Stepwise replacements in a minibinder for an archaeal protein domain

The target was the aldehyde ferredoxin oxidoreductase N-terminal domain-containing protein from Candidatus Thorarchaeota archaeon SMTZ-45.

Target sequence: MASGVDRVVQGAFYGTGATLNMDKVGFRPKLVRVVNVASGGLCRIEWFKGMADDTGVKTSIDGDISVLTSLGITPRANGFALGADTDLNVSGELCHYEAHE

Starting minibinder: MRERRTYTFEIEDLATGETKTITFDEDQYEEIKEKARELLRRDGVSRESYSLYEAFMELVRKIAKENGIKTVHLQNPNDVLQEILEELS

Predicted structure:
């Protein structure tokens, strides 16, 4: 690992069912995790620098792993955008995120 | 006569970029505990600490709605909850 210290920010929000901009991170992340922790939508997405915008590795509640080709994570100057995946960014459902510099 | 202990933190509206200052006292602490007990009973064996976290976030969401915030965000919610537990218990 070449980096000695990367900033890590975590937080919580409720999904919207539409593209959501999380601009409260304070840096452009190299890694983003988002987990929907609501009982009906326990799934997560992970995005790593080098992946295409609006993509990510999705793990469903059943444990199936797939790569979203749209509606995923896009890095932004001060955070990330989360697309409207129907299992992850669900209106009114609690999500937790972690973003690494 | 004793002043009530309070803990103050900020929440954000992701749609507007606005922040709102929220103050909890022992009433909110008790609400969190009661809701956590409900969630624990409902889920059967769920992690006790996560039930407190979920109860806390539900209360934050309720307050955000009461203040006109639709797209609520809270940074470091686990740290905020920890401070609440330390200050208000």
């Amino acid at each position: 690992m070449a980096s000695g210290v990367d900033r890590v920010v975590q937080g919580a929000f409720y999904g919207t069912g539409a593209t959501l901009n999380m601009d409260k991170v304070g840096f452009r992340p190299k890694l983003v995790r988002v987990v929907n922790v609501a009982s009906g939508g326990l799934c997560r997405i992970e995005w790593f620098k080098g992946m295409a915008d609006d993509t990510g590795v999705k793990t469903s509640i059943d444990g199936d792993i797939s790569v979203l080709t749209s509606l995923g994570i896009t890095p932004r100057a001060n955070g990330f955008a989360l697309g409207a995946d129907t299992d992850l960014n669900v209106s009114g459902e609690l999500c937790h995120y972690e973003a690494h510099e | 006569m004793r002043e009530r202990r309070t803990y103050t933190f900020e929440i954000e509206d992701l749609a507007t970029g606005e922040t709102k200052t929220i103050t909890f006292d022992e009433d909110q602490y008790e609400e969190i505990k009661e809701k956590a007990r409900e969630l624990l009973r409902r889920d059967g064996v769920s992690r006790e600490s996560y039930s407190l976290y979920e109860a806390f976030m539900e209360l934050v969401r309720k307050i955000a709605k009461e203040n006109g915030i639709k797209t609520v965000h809270l940074q470091n919610p686990n740290d905020v909850l920890q401070e609440i537990l330390e200050e208000l218990s």

All structures and effects on binding described here were predicted by computation, not measured.

The first round replaced N with P at binder position 76, a loop residue whose backbone hydrogen-bonded to that of target Q10. With this replacement, predicted affinity fell steeply, and the starting design remained the template, the best design so far. No reliable bound arrangement emerged. Losing the asparagine side chain may have unsettled the loop, and proline also lacks a backbone hydrogen to donate.

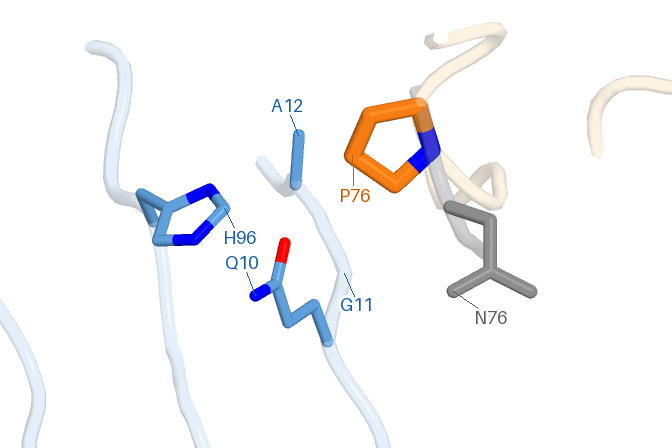
N to P at position 76 near target Q10 and G11, with the old side chain gray, the new one orange and target residues blue. Each close-up shows one of several predicted models, with close polar atoms joined by dashes; the description keeps to bonds found in a majority of the models.

Next came R to Q at position 61, in the binder's second helix, where arginine lay against target Y14 and G92 and hydrogen-bonded to the G92 backbone. Calculations indicated that this disfavored complex formation. Glutamine still touched Y14 but was probably too short to reach G92, and a new backbone bond from binder V72 to target Y14 did not compensate.

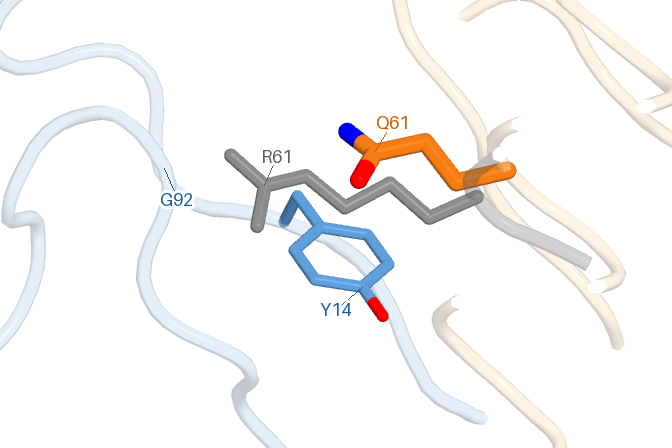
R to Q at position 61, with target Y14 and G92.

The third round tried L to V at position 14, in a binder loop resting on target L20 and M22. The modelled interaction lost strength against the template. Valine kept both neighbors, though binder H73 lost touch with target K24. The smaller side chain probably covered this hydrophobic patch less fully.

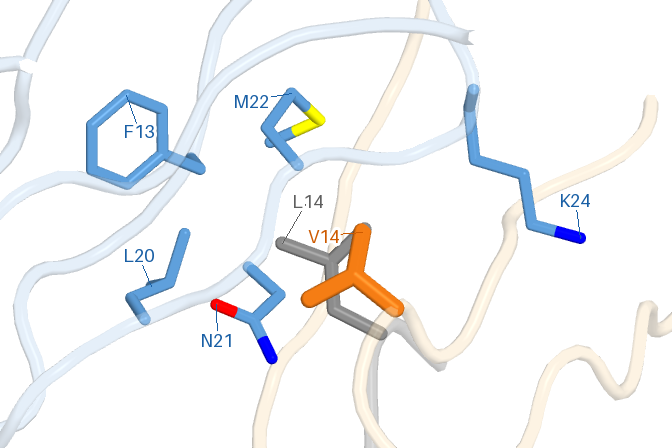
L to V at position 14, with target L20, M22 and K24.

Round four replaced E with I at position 12, on the binder's first strand, where glutamate lay against target K24. Predicted affinity dropped sharply, and the complex could not be modelled with confidence. Isoleucine offers nothing to a lysine's positive charge, suggesting that an acidic partner mattered here.

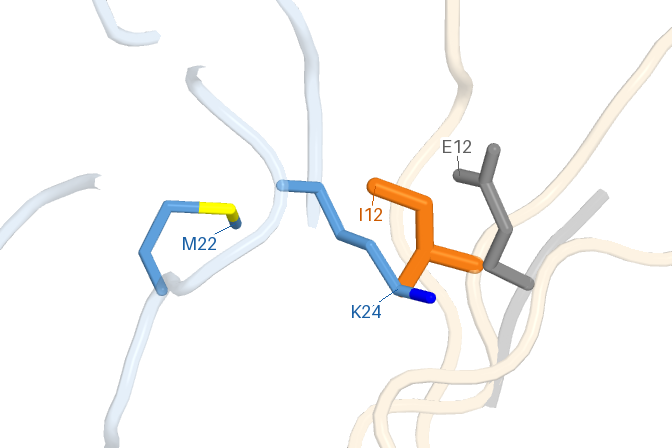
E to I at position 12, overlaid on the template's pose near target M22 and K24.

H to I at position 73 followed. This histidine, on the binder's third strand, nestled against target M22, K24 and Y97 and hydrogen-bonded to Y97. By calculation, the replacement strongly disfavored the complex, leaving no dependable binding geometry. Isoleucine cannot supply that hydrogen bond, a likely reason.

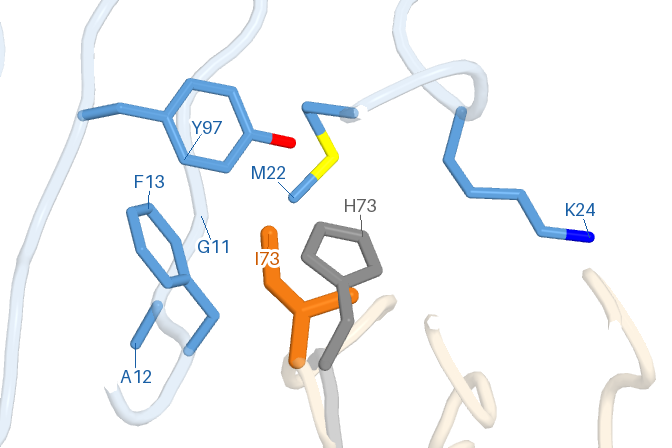
H to I at position 73, overlaid on the template's pose near target M22, K24 and Y97.

Round six replaced Y with L at position 50, in the second helix, where tyrosine only grazed target V37. The predicted interaction gained strength, and this variant became the template. Leucine settled against target G40, while binder R47 gained a hydrogen bond to the target V37 backbone and binder Y53 reached target L94. The less bulky side chain may have let the helix sit closer to this target loop.

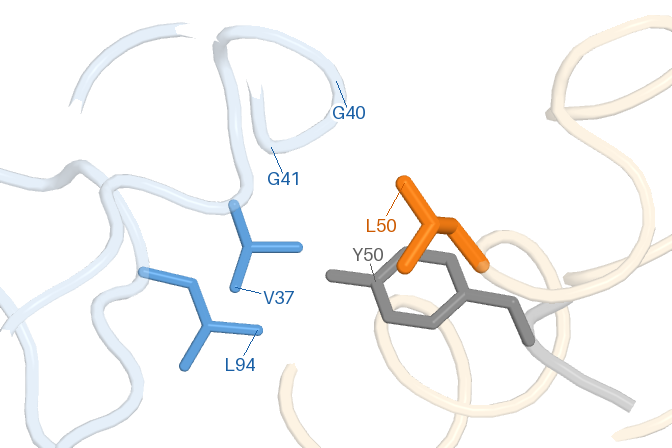
Y to L at position 50, with target V37, G40 and L94.

In round seven, the replacement was V to P at position 72, a third-strand residue resting on target Y14. Computed affinity fell a long way. Proline merely brushed target A12, F13 and Y14, and binder R47 lost its new hydrogen bond. Proline suits strands poorly and probably distorted this one where it met the target.

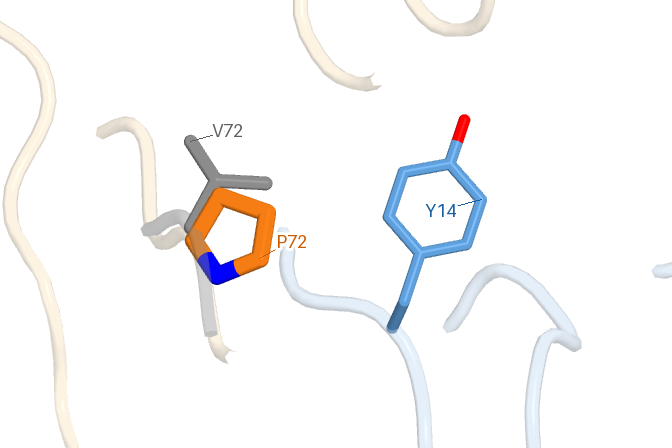
V to P at position 72, with target Y14.

Round eight combined R to H at position 61 with V to P at position 72. Both original residues touched target Y14, and the arginine also reached target G92. Calculations indicated that the pair heavily disfavored complex formation. Histidine kept only Y14, proline again made glancing contact, and binder M57 and E58 lost interactions with target Y14. Since proline alone had been very damaging, histidine's share could not be judged.

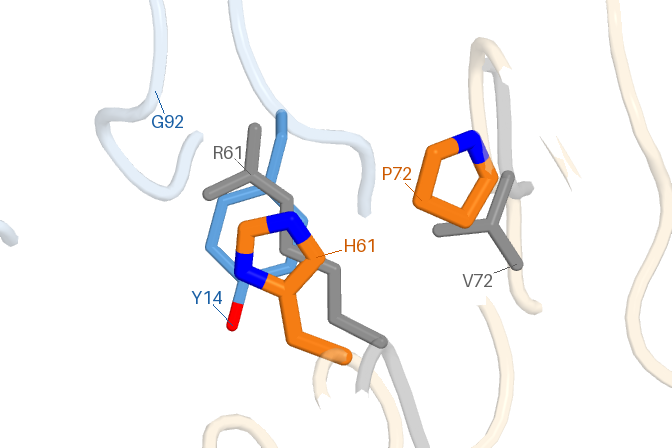
R to H at position 61 and V to P at position 72, with target Y14 and G92.

Round nine tried L to Y at binder position 14, where the template's leucine touched target M22. The modelled interaction kept about the same strength, so leucine stayed. Tyrosine spread across target F13, M22 and K24, and binder E12 formed a salt bridge with K24. The site apparently had room for a large ring, but the added contacts brought no clear benefit.

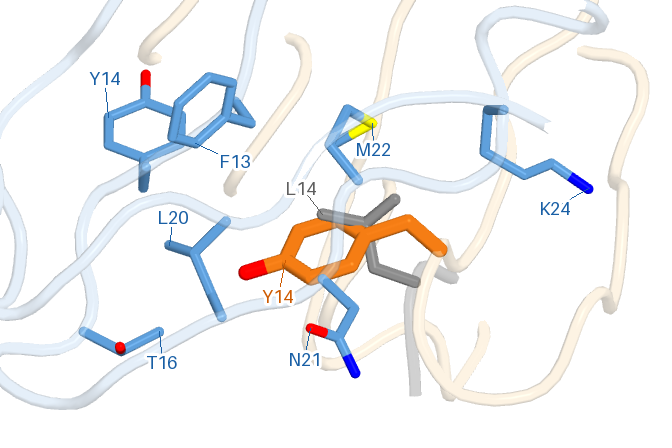
L to Y at position 14, with target F13, M22 and K24.

The tenth round replaced E with D at position 54, a second-helix residue lying against target V37. Predicted affinity declined steeply. Aspartate held no lasting contact, and binder R47, Y53 and M57 lost their links to target V37, L94 and A12, respectively. A charge held closer to the helix may have been poorly tolerated beside this hydrophobic surface.

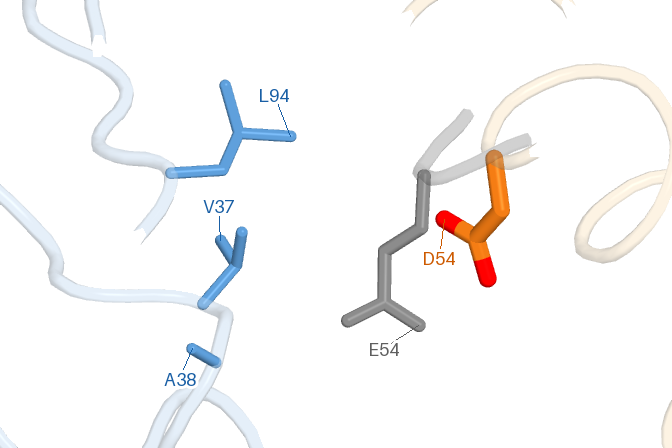
E to D at position 54, with target V37, A38 and L94.

Then came L to Q at position 74, whose backbone paired the binder's third strand with target A12. The calculations went strongly against complex formation and yielded no trustworthy placement. Glutamine could make the same backbone bond, so that contact did not explain the result. Leucine's hydrophobic side chain may have helped hold the strand in position.

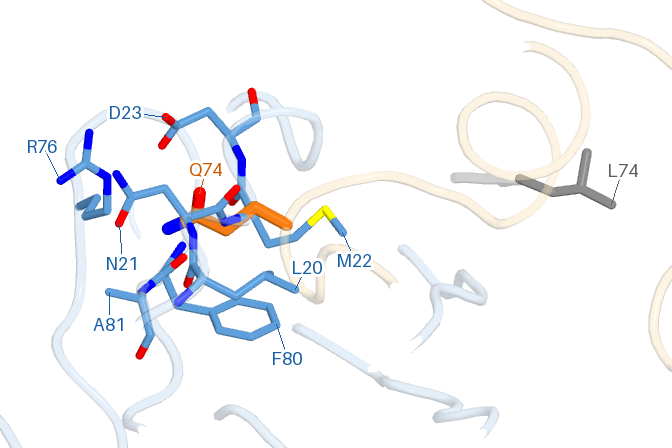
L to Q at position 74, overlaid on the template's pose near target L20, N21 and M22.

Round twelve tested H to F at position 73, the histidine that touched target M22 and K24 and hydrogen-bonded to target Y97. The predicted interaction lost much of its strength, with no convincing docked structure. Together with the isoleucine result, this suggested that neither hydrophobic bulk nor an aromatic ring could stand in for histidine's compact, polar ring.

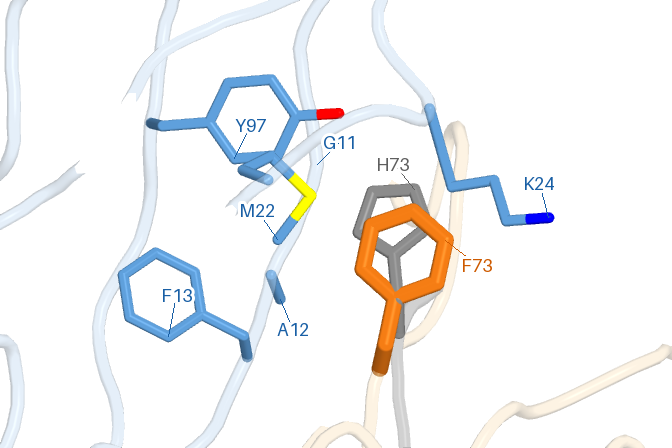
H to F at position 73, with target M22, K24 and Y97.

Round thirteen paired E to T at position 54 with T to S at position 71. The glutamate lay against target V37, while the loop threonine had no consistent target contact. With both replacements, predicted affinity rose, and both entered the template. Binder T54 and S71 only skimmed target L94 and T16, respectively, but binder D43 gained a hydrogen bond to target S39 and binder R47 reached target L42. Removing the charge at position 54 may have helped, although neither replacement was tested alone.

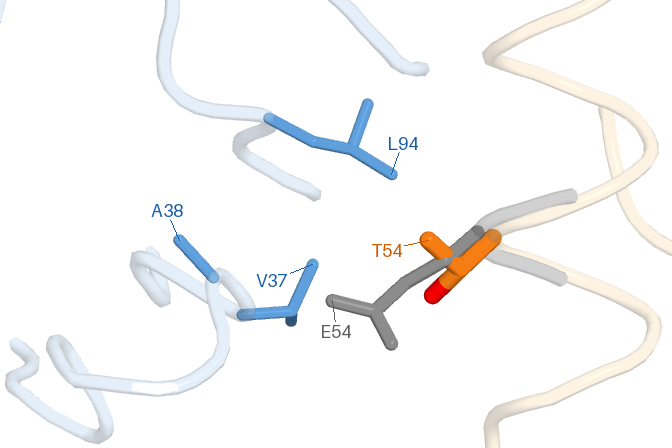
E to T at position 54, with target V37, A38 and L94.

Round fourteen replaced L with F at position 85, a third-helix residue with no stable target contact. Calculations indicated that this was roughly neutral toward complex formation, and the template was unchanged. Phenylalanine likewise stayed clear of the target, which probably explained the indifference.

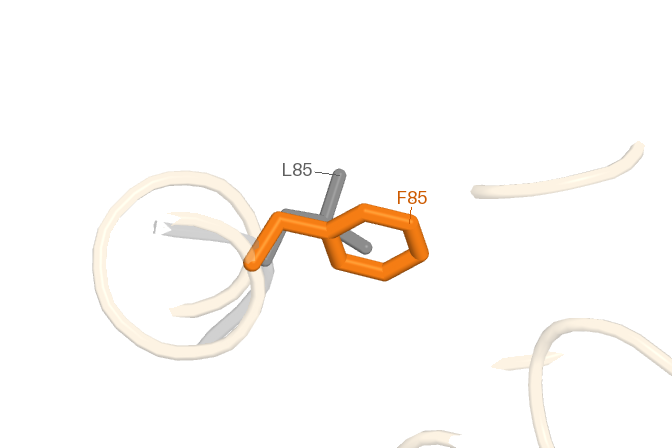
L to F at position 85, with no target residue near enough to be drawn.

L to N at binder position 14 came next, where leucine rested on target L20 and M22. The modelled interaction was far weaker than the template's, and no reliable complex emerged. Given the valine and tyrosine results, this patch seemed to need a sizeable, mostly nonpolar side chain, which asparagine is not.

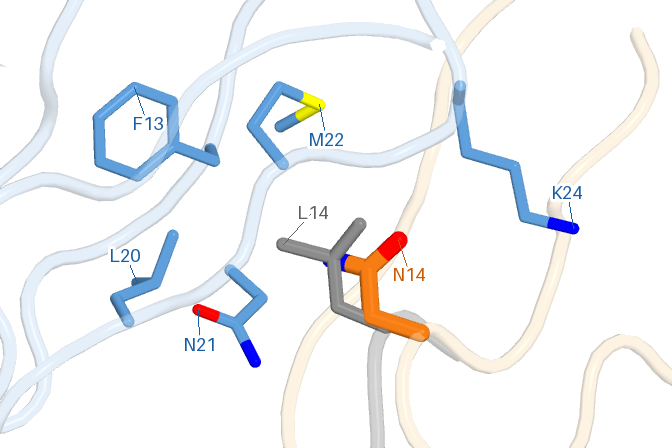
L to N at position 14, overlaid on the template's pose near target L20 and M22.

Round sixteen replaced Y with A at position 53, where the second-helix tyrosine lay on target L94 and H96 and hydrogen-bonded to H96. Predicted affinity fell heavily. Alanine made no sustained contact, and binder D43 and R47 lost their hold on the target despite new contacts elsewhere. The tyrosine probably anchored this end of the interface through both its ring and its hydroxyl.

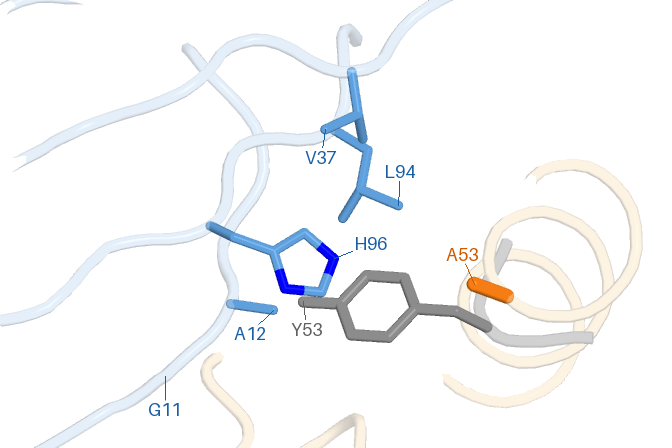
Y to A at position 53, with target V37, L94 and H96.

Round seventeen tried N to M at position 76, the loop residue bonded through its backbone to target Q10. Calculations indicated that this greatly disfavored the complex. Methionine kept the bond and added packing against target Q10 and G11, yet the more distant binder D43 and R47 lost their contacts. The local contacts did not explain the decline. As proline had also fared badly, asparagine itself may have shaped the turn into the third helix.

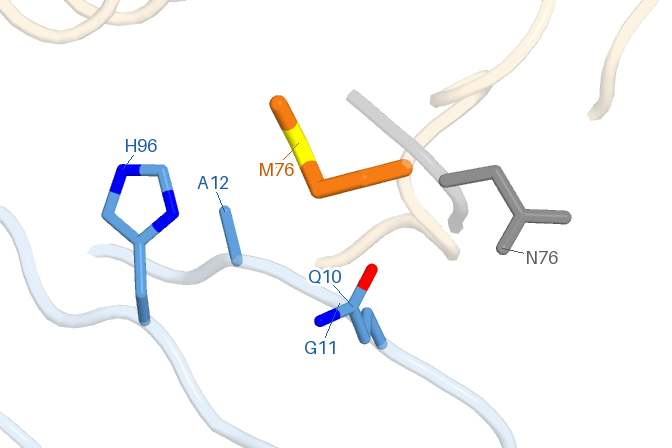
N to M at position 76, with target Q10 and G11.

Round eighteen replaced E with D at position 12, where glutamate lay alongside target K24. The predicted interaction gained strength over the template, and aspartate was carried forward. It formed a salt bridge with K24, and the backbone of binder G17 also bonded to that lysine, although binder R47 left target L42. The shorter acid probably positioned its charge better, consistent with the poor showing of uncharged isoleucine.

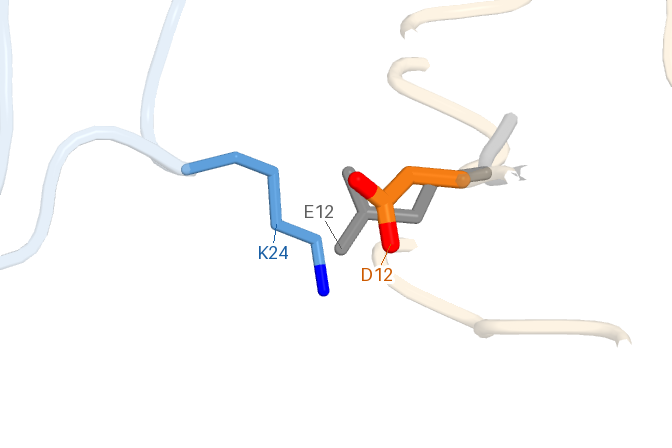
E to D at position 12, with target K24.

Round nineteen tested M to S at position 57. This second-helix methionine touched target A12, Y14 and L94 and made a backbone hydrogen bond to Y14. Computed affinity dropped sharply, and no credible bound structure was found. Small, polar serine probably left the hydrophobic space among those residues unfilled.

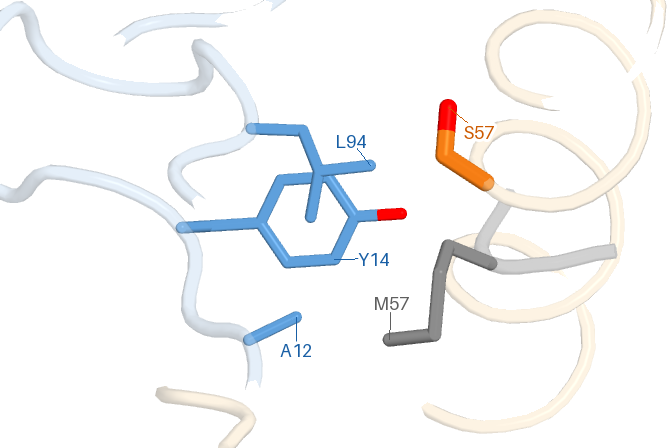
M to S at position 57, with target A12, Y14 and L94.

The best design was therefore the template from round eighteen, carrying E to D at position 12, Y to L at position 50, E to T at position 54 and T to S at position 71. It was predicted to bind far better than the starting design, with a confidently modelled interface.

Final minibinder: MRERRTYTFEIDDLATGETKTITFDEDQYEEIKEKARELLRRDGVSRESLSLYTAFMELVRKIAKENGIKSVHLQNPNDVLQEILEELS

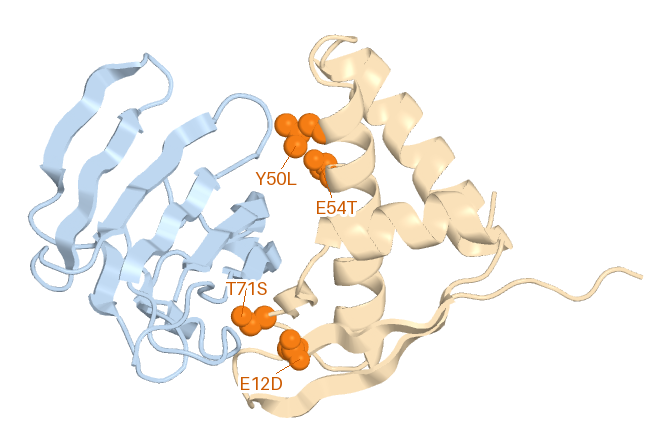
The final complex, with the target pale blue, the binder pale orange and side chains that differ from the start as orange spheres.

For this target, the predictions favored a binder strand and adjoining loop that paired with the backbone of target A12 and Q10, supported by binder V72, L74 and N76, with H73 offering a polar ring to target Y97. Along the second helix, they favored long, hydrophobic M57 among target A12, Y14 and L94, aromatic Y53 bonded to target H96, and R61 reaching target Y14 and G92. Near target V37, leucine suited binder position 50, while threonine at 54 was supported only in combination with serine at 71. Target K24 was best met by a short acid at binder position 12, and target M22 by a large, mostly nonpolar residue at binder position 14.

The predictions argued against proline at binder positions 72 and 76, methionine at 76, aspartate at 54, and purely hydrophobic side chains at 12 and 73. They also discouraged shrinking the side chains at 14, 53, 57 and 61, or making 74 polar. Extra local contacts alone were a poor guide, since the favored designs also tended to engage the target loop around V37.